Side-chain swaps in a nanobody against an ABM domain protein

The starting design is a 119-residue nanobody that lays its CDR3 loop along a strand of its target, an ABM domain-containing protein from Actinomycetota.

Starting design: QVQLQESGGGLVQAGGSLRLSCAASGSISFMKIMGWYRQAPGKEREFVAAIESSGATSYRDSVKGRFTISRDNAKNTVYLQMNSLKPEDTAVYYCAALDSSEGREKLYWGQGTQVTVSS

Target: MAELQVIARHTIAEGKENETLALYPMLAEASRAEPGNVAFEVYQQVGDPRRVMIYERYASRDAFDAHRETPHFKELVLGQIVPRLADRVVESFDVAD

Co-folded model of the target and the binder:
Amino acid sequence: MAELQVIARHTIAEGKENETLALYPMLAEASRAEPGNVAFEVYQQVGDPRRVMIYERYASRDAFDAHRETPHFKELVLGQIVPRLADRVVESFDVAD
Amino acid sequence: QVQLQESGGGLVQAGGSLRLSCAASGSISFMKIMGWYRQAPGKEREFVAAIESSGATSYRDSVKGRFTISRDNAKNTVYLQMNSLKPEDTAVYYCAALDSSEGREKLYWGQGTQVTVSS
């Protein structure tokens, strides 16, 4: 089965940068503990504190589907991060051998 | 593009009920998750409830037992049944959705509908 690469792009709502950025370390730690996670790396755009990119890697698409069912996705992503976002786009790509 | 349109807000007495609806339209692929957020004046937008296409639900603790989220997948519509309403439930309620297609998922927000609960 091909691994899955995921790029999540968040635009944080104006004025919510610091409180939102504080949530990403907890999300990354919980996500890396998932059996199917290969990588979870959070980056902030130089010069634009509202722009965050998350590089994620999963053993399979099923593993990515499982990630979205986790308590930390529901509590941190849906419960805390999303209400502080102006925009969120997630793209996934199958990784060739 | 996807548009989300809320309806069903209004003024209600404490202890009363309201049912919110949110219909998705436009270039819809697959509404993976739909949900409700709310924002009271001077407060941060907060999570209320979400429902996945599978039917799995999540609720903010303060609304559990009083609010019920449901969806009609064929209509791409999400509902929020709000019972035992309290003055602290007064807020603008926003519909949110994660639309998924061909390895892409995007968050959409509705315009909001006002719910006012009088004591």

Every structure and outcome here is a computed prediction, with nothing measured at the bench. Numbering runs sequentially along each chain and follows no antibody scheme. Residues are the binder's unless marked as the target's.

In CDR3, G103, E105 and L107 form backbone hydrogen bonds with target S92, V90 and R88, respectively. E105 also makes salt bridges to target R68 and R88, K106 pairs with target D87, and both R104 and K106 rest on target V89. Framework residues Y37, R45, F47 and W109 cover a patch formed by target L78, G79, V82 and P83, while E44 pairs with target R84. Like charges meet where K32 approaches target R68, E44 approaches target E19, and E52 approaches target E69. This design is the first reference, meaning the best so far, on which each mutant is built and against which it is judged.

1. L98Q and L107F. Relative to the reference, these swaps are predicted to disfavor complex formation. Q98 gains a hydrogen bond to target R88, and F107 keeps the leucine's contacts. However, E105 loses its salt bridge to target R88 and W109 leaves target P83, so the new side chains may disturb their neighbors.

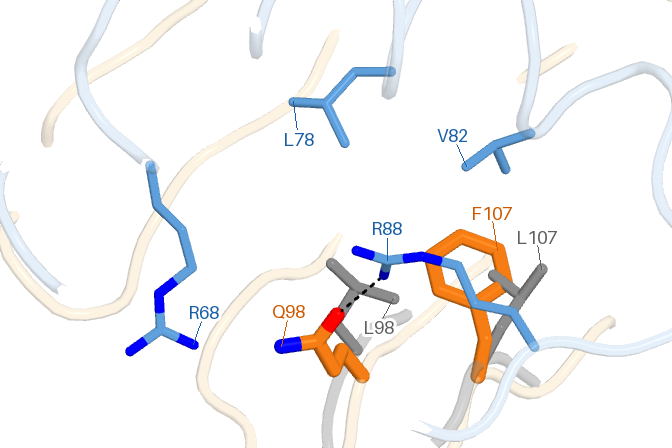
L98Q and L107F near target L78, V82 and R88, with old side chains gray, new ones orange and target residues blue. The close-ups each come from a single predicted structure, whose polar contacts are dashed; the text follows the consensus of the predictions, so the two can differ.

2. S100K and R104I. As modelled, this mutant may well bind less tightly than the reference. S100 has no lasting contact, whereas K100 brings a positive charge close to target R61 and R68. I104 only grazes the strand where the arginine rests on target V89. Both repulsion and lost packing could contribute.

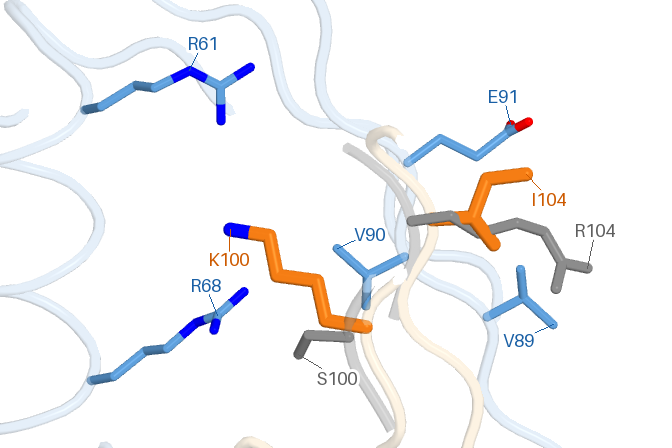
S100K and R104I with target R61, R68, V89, V90 and E91.

3. K32W and E105D. The predicted grip on the target is tighter than before. W32 replaces a positive charge near target R68 with a broad ring that lies against target R68 and F73, plausibly turning repulsion into useful packing. The shorter D105 keeps the salt bridge to target R68 and the backbone bond to target V90, but gives up the bridge to target R88. Both swaps pass into the new reference.

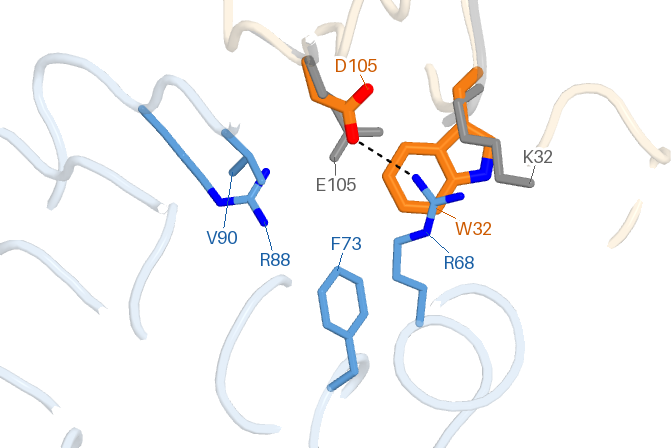
K32W and E105D among target R68, F73, R88 and V90.

4. F30G and R104I. With these swaps applied, binding is expected to go down. Neither residue at position 30 holds a contact with the target, and I104 again loses the packing against target V89. That loss is the visible suspect, although glycine could also make CDR1 too flexible.

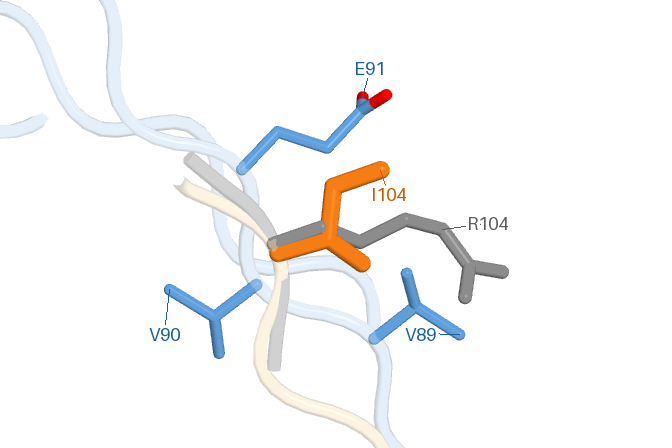
R104I beside target V89, V90 and E91.

5. R104Y and D105K. In the prediction, this pair seems to strongly disfavor complex formation. The mutant cannot be placed reliably, so its contacts are unknown. In the reference, D105 pairs with target R68, and a lysine there would probably be repelled. The arginine that rests on target V89 is removed at the same time.

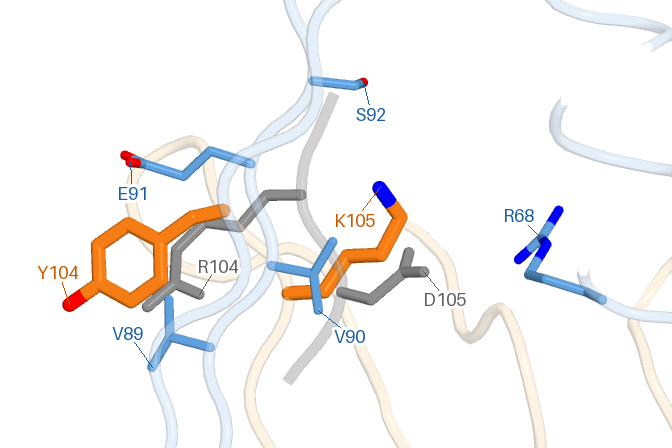
R104Y and D105K with target R68 and strand residues V89 to S92.

6. W32Y and K106L. This mutant is predicted to bind far less tightly than the reference. Y32 still meets target R68 but no longer target F73. L106 stays against target V89, yet has no charge to pair with target D87. Elsewhere, R104 leaves target V89 and W109 loses a hydrogen bond to the backbone of target L85. New packing between D105 and target V90 apparently does not compensate.

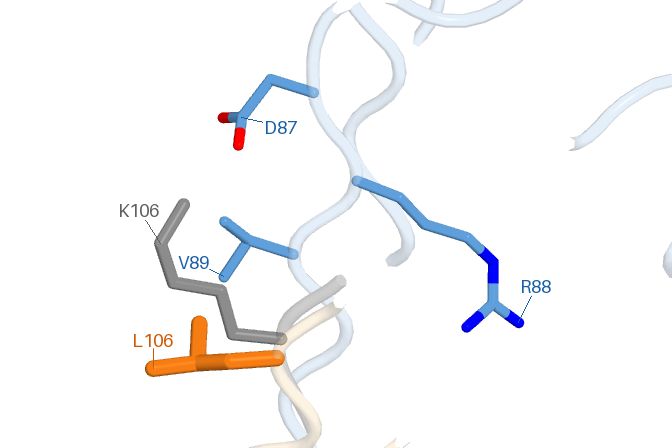
K106L beside target D87, R88 and V89.

7. E52H and L107N. The computed grip is about as tight as before, and the reference stands. H52 settles against target E69, where the glutamate only brushes target K74. N107 keeps the backbone bond and trades packing against target V82 for a further hydrogen bond to target R88. Nearby packing rearranges and D105 loses its bridge to target R68, so gains and losses may cancel.

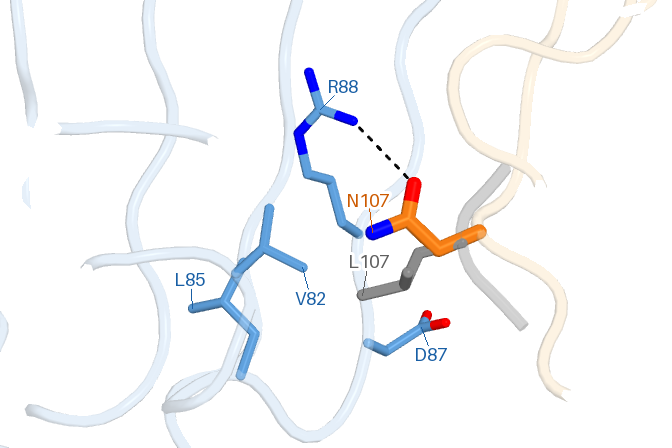
L107N among target V82, L85, D87 and R88.

8. M31I and A56S. With these swaps, predicted binding stays about flat, and neither is kept. Position 31 has no stable contact either way, and S56 only skims target K74. D105 gains a salt bridge to target R88 without evident benefit.

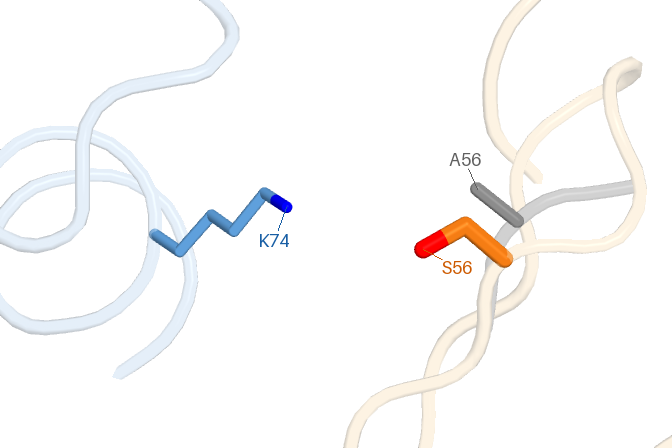
A56S near target K74.

9. L98R and D105G. Relative to the reference, the pair is computed to strongly disfavor complex formation. No dependable binding arrangement emerges. L98 lies at the edge of target L78 and R88, where an arginine could bring crowding and repulsion. G105 removes the acid facing target R68 and may loosen the backbone paired with target V90.

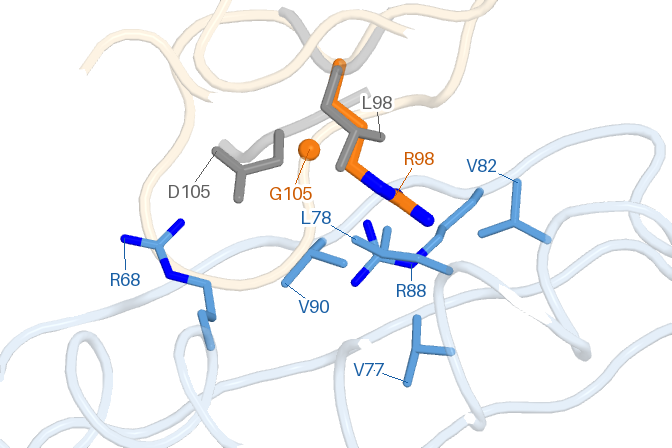
L98R and D105G laid onto the reference pose, with target R68, L78, R88 and V90.

10. R104I and K106W. The modelled mutant may well hold the target less tightly than the reference. Packing at position 104 shifts from target V89 to target E91. W106 still covers target V89 but forfeits the salt bridge to target D87. As with K106L, a hydrophobic side chain seems a poor substitute for that charge, though the accompanying swap clouds the reading.

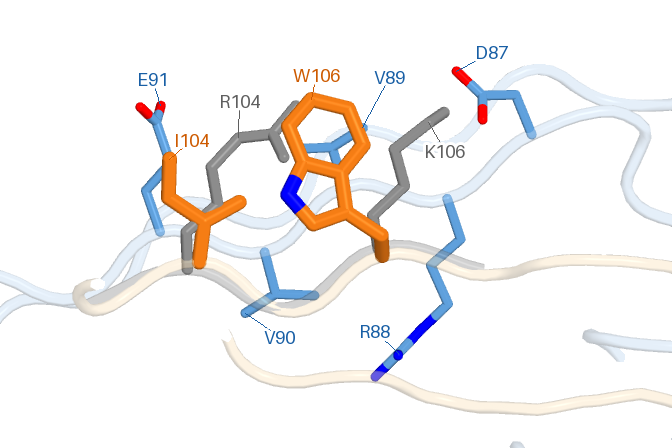
R104I and K106W along target residues D87 to E91.

11. W32Y and R104F. The predicted grip is looser than before. F104 keeps contact with target V89 and adds target E91, but lacks arginine's charge. Y32 again loses target F73, and W109 again loses its hydrogen bond to target L85. The repetition casts suspicion on the tyrosine without isolating it.

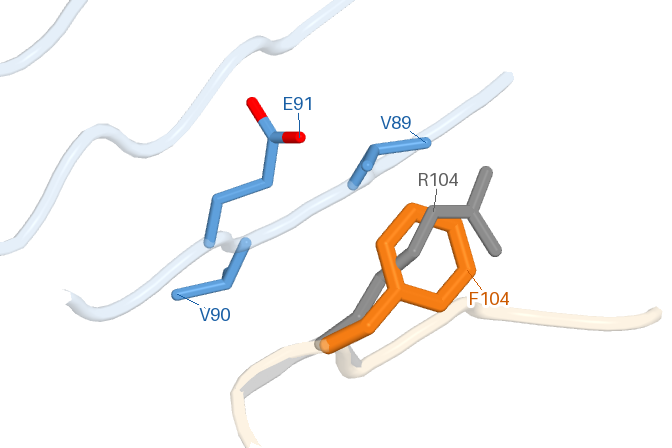
R104F beside target V89, V90 and E91.

12. S58A and K106R. If these swaps are made, binding is expected to fall. R106 preserves the lysine's salt bridge to target D87 and its packing against target V89, while A58 loses only a faint touch on target K74. The contacts do not explain the drop.

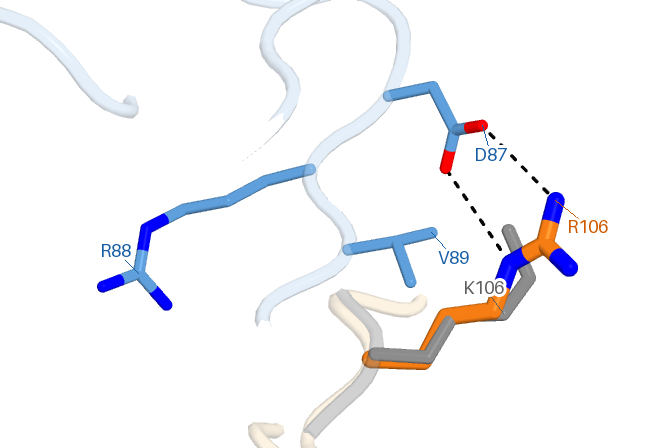
K106R with target D87, R88 and V89.

13. D105Y and L107G. Against the reference, these swaps are predicted to weigh heavily against complex formation, and the mutant's position on the target is uncertain. Both original residues pair with the target strand through their backbones. Tyrosine removes the charge facing target R68, and glycine removes the side chain lying on target V82 and R88, which together may unseat CDR3.

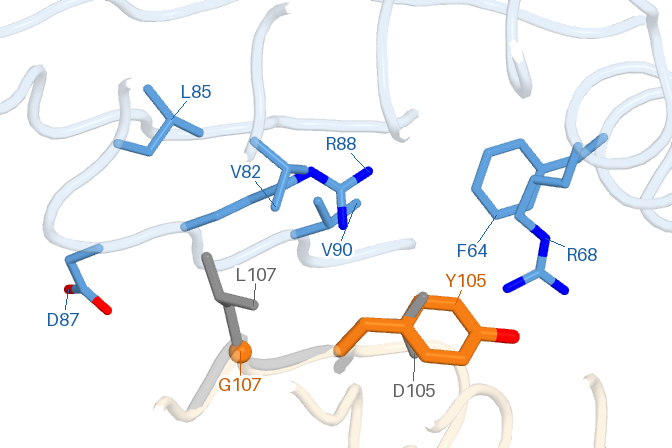
D105Y and L107G laid onto the reference pose, with target R68, V82, R88 and V90.

14. E52Y and A56S. By prediction, this mutant may well bind more tightly than the reference. Where E52 hardly reaches target K74, Y52 spreads across target R68, E69, K74 and L78 and hydrogen-bonds to the backbone of target R68. Position 56, previously out of contact, now hydrogen-bonds to target E69 and K74. K106 and W109 shed some contacts. Since A56S gives no net gain in mutant 8, the tyrosine probably leads, perhaps helping to seat the serine. This mutant becomes the reference.

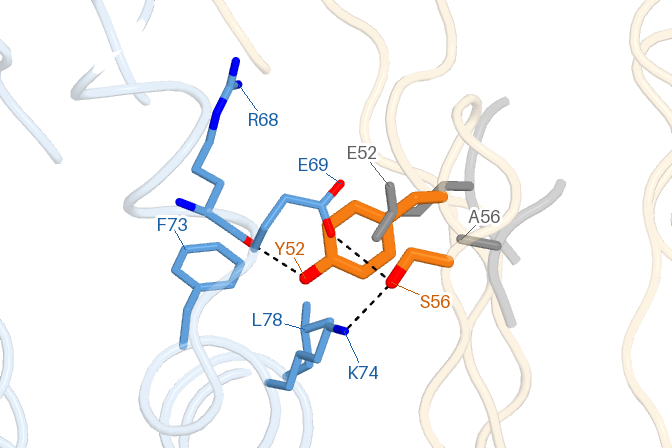
E52Y and A56S among target R68, E69, F73, K74 and L78.

15. Y52A and S56T. The modelled grip is looser than before. A52 retains none of the tyrosine's contacts, and the branched T56 loses the hydrogen bonds to target E69 and K74 despite keeping a hydroxyl. I33 also leaves target L78. D105 and K106 recover contacts along the strand, but the CDR2 patch appears to be worth more.

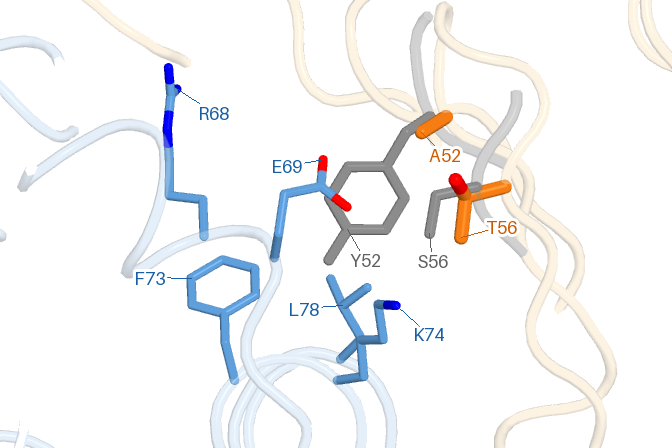
Y52A and S56T among target R68, E69, F73, K74 and L78.

16. A50K and S54E. With these swaps, computed binding drops sharply, and no trustworthy complex is found. In the reference, A50 sits just beside target L78 and S54 just beside target E69. A long, charged lysine may fit poorly next to the leucine, and the new glutamate would probably repel the target's own.

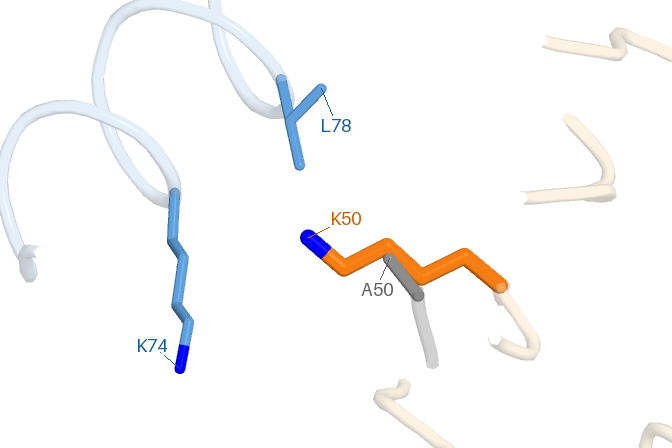
A50K near target K74 and L78.

17. W32I and L107D. Relative to the reference, the pair is predicted to favor complex formation. I32 keeps contact with target R68 but lets go of target F73. D107 gives up target V82 and the backbone bond to target R88, while staying against that arginine and forming a salt bridge with it. K106 returns to target V89. The new charge pair may outweigh the losses, though neither swap is tested alone. Both enter the reference.

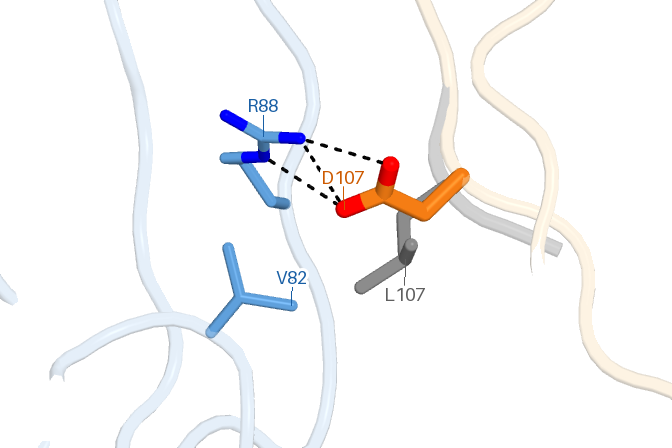
L107D beside target V82 and R88.

18. K106R and D107L. As modelled, this mutant may well bind about as tightly as the reference, which is retained. R106 reproduces the lysine's contacts. L107 exchanges the salt bridge for renewed contact with target V82 and the backbone bond to target R88. D99 replaces D105 as the partner of target R68, and I33 and L98 add packing. Position 107 seems able to work by either charge or hydrophobic contact.

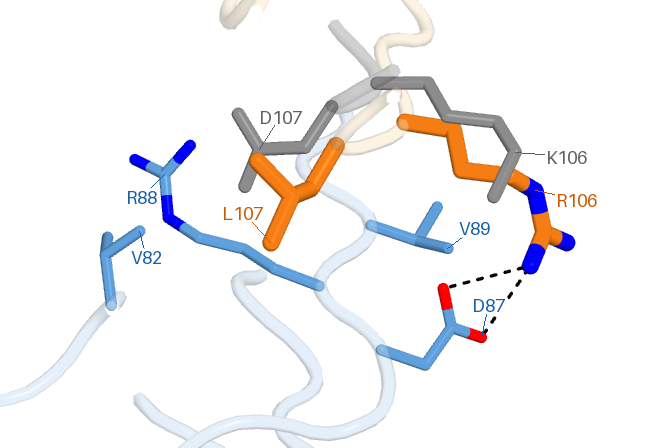
K106R and D107L with target V82, D87, R88 and V89.

19. I32W and K106R. The predicted grip is essentially no tighter or looser than before, so the reference is unchanged. W32 touches target D65 as well as target R68, and R106 again holds target D87 and V89. D99 pairs with target R68 and R88 while D105 loses its bridge. Tryptophan and isoleucine both appear acceptable at position 32.

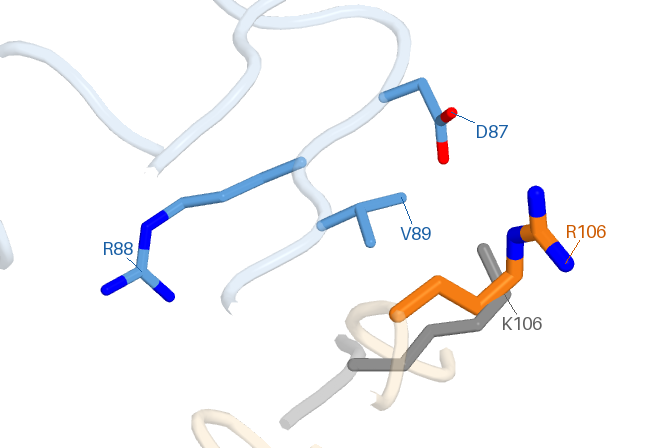
K106R next to target D87, R88 and V89.

The best design overall is mutant 17, which carries K32I, E52Y, A56S, E105D and L107D relative to the start. It is predicted to bind far better than the starting design, and its interface is modelled with confidence.

Final design: QVQLQESGGGLVQAGGSLRLSCAASGSISFMIIMGWYRQAPGKEREFVAAIYSSGSTSYRDSVKGRFTISRDNAKNTVYLQMNSLKPEDTAVYYCAALDSSEGRDKDYWGQGTQVTVSS

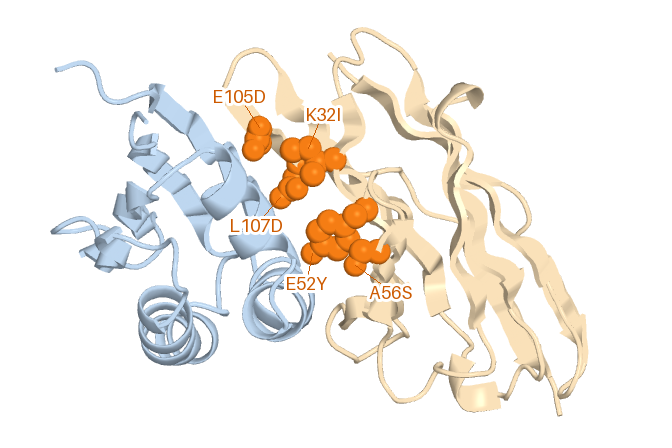
The final complex, with the target pale blue, the binder pale orange and side chains that differ from the start as orange spheres.

The predictions favor a CDR3 that pairs with the target strand through G103 and position 105 and complements the nearby charges. That means an acid at 105 for target R68 and lysine or arginine at 106 for target D87. Arginine appears preferred at 104, over target V89, since every mutant replacing it fares worse. Position 107 accepts aspartate or leucine against target R88, and apparently asparagine too.

Against the target's helices, the predictions favor isoleucine or tryptophan at 32, tyrosine at 52, and small hydrogen-bonding serines at 54 and 56 for target E69 and K74. Framework Y37, F47 and W109 supply aromatic cover for the patch around target L78 and V82, and E44 pairs with target K16 and R84, although none of these is varied.

Because the swaps come in pairs, individual effects remain inferences. The patterns to avoid are positive charges at 98, 100 or 105 near the target's arginines, an acid at 54 facing target E69, a bulky charged residue at 50, hydrophobic replacements at 104 or 106, and glycine at 105 or 107.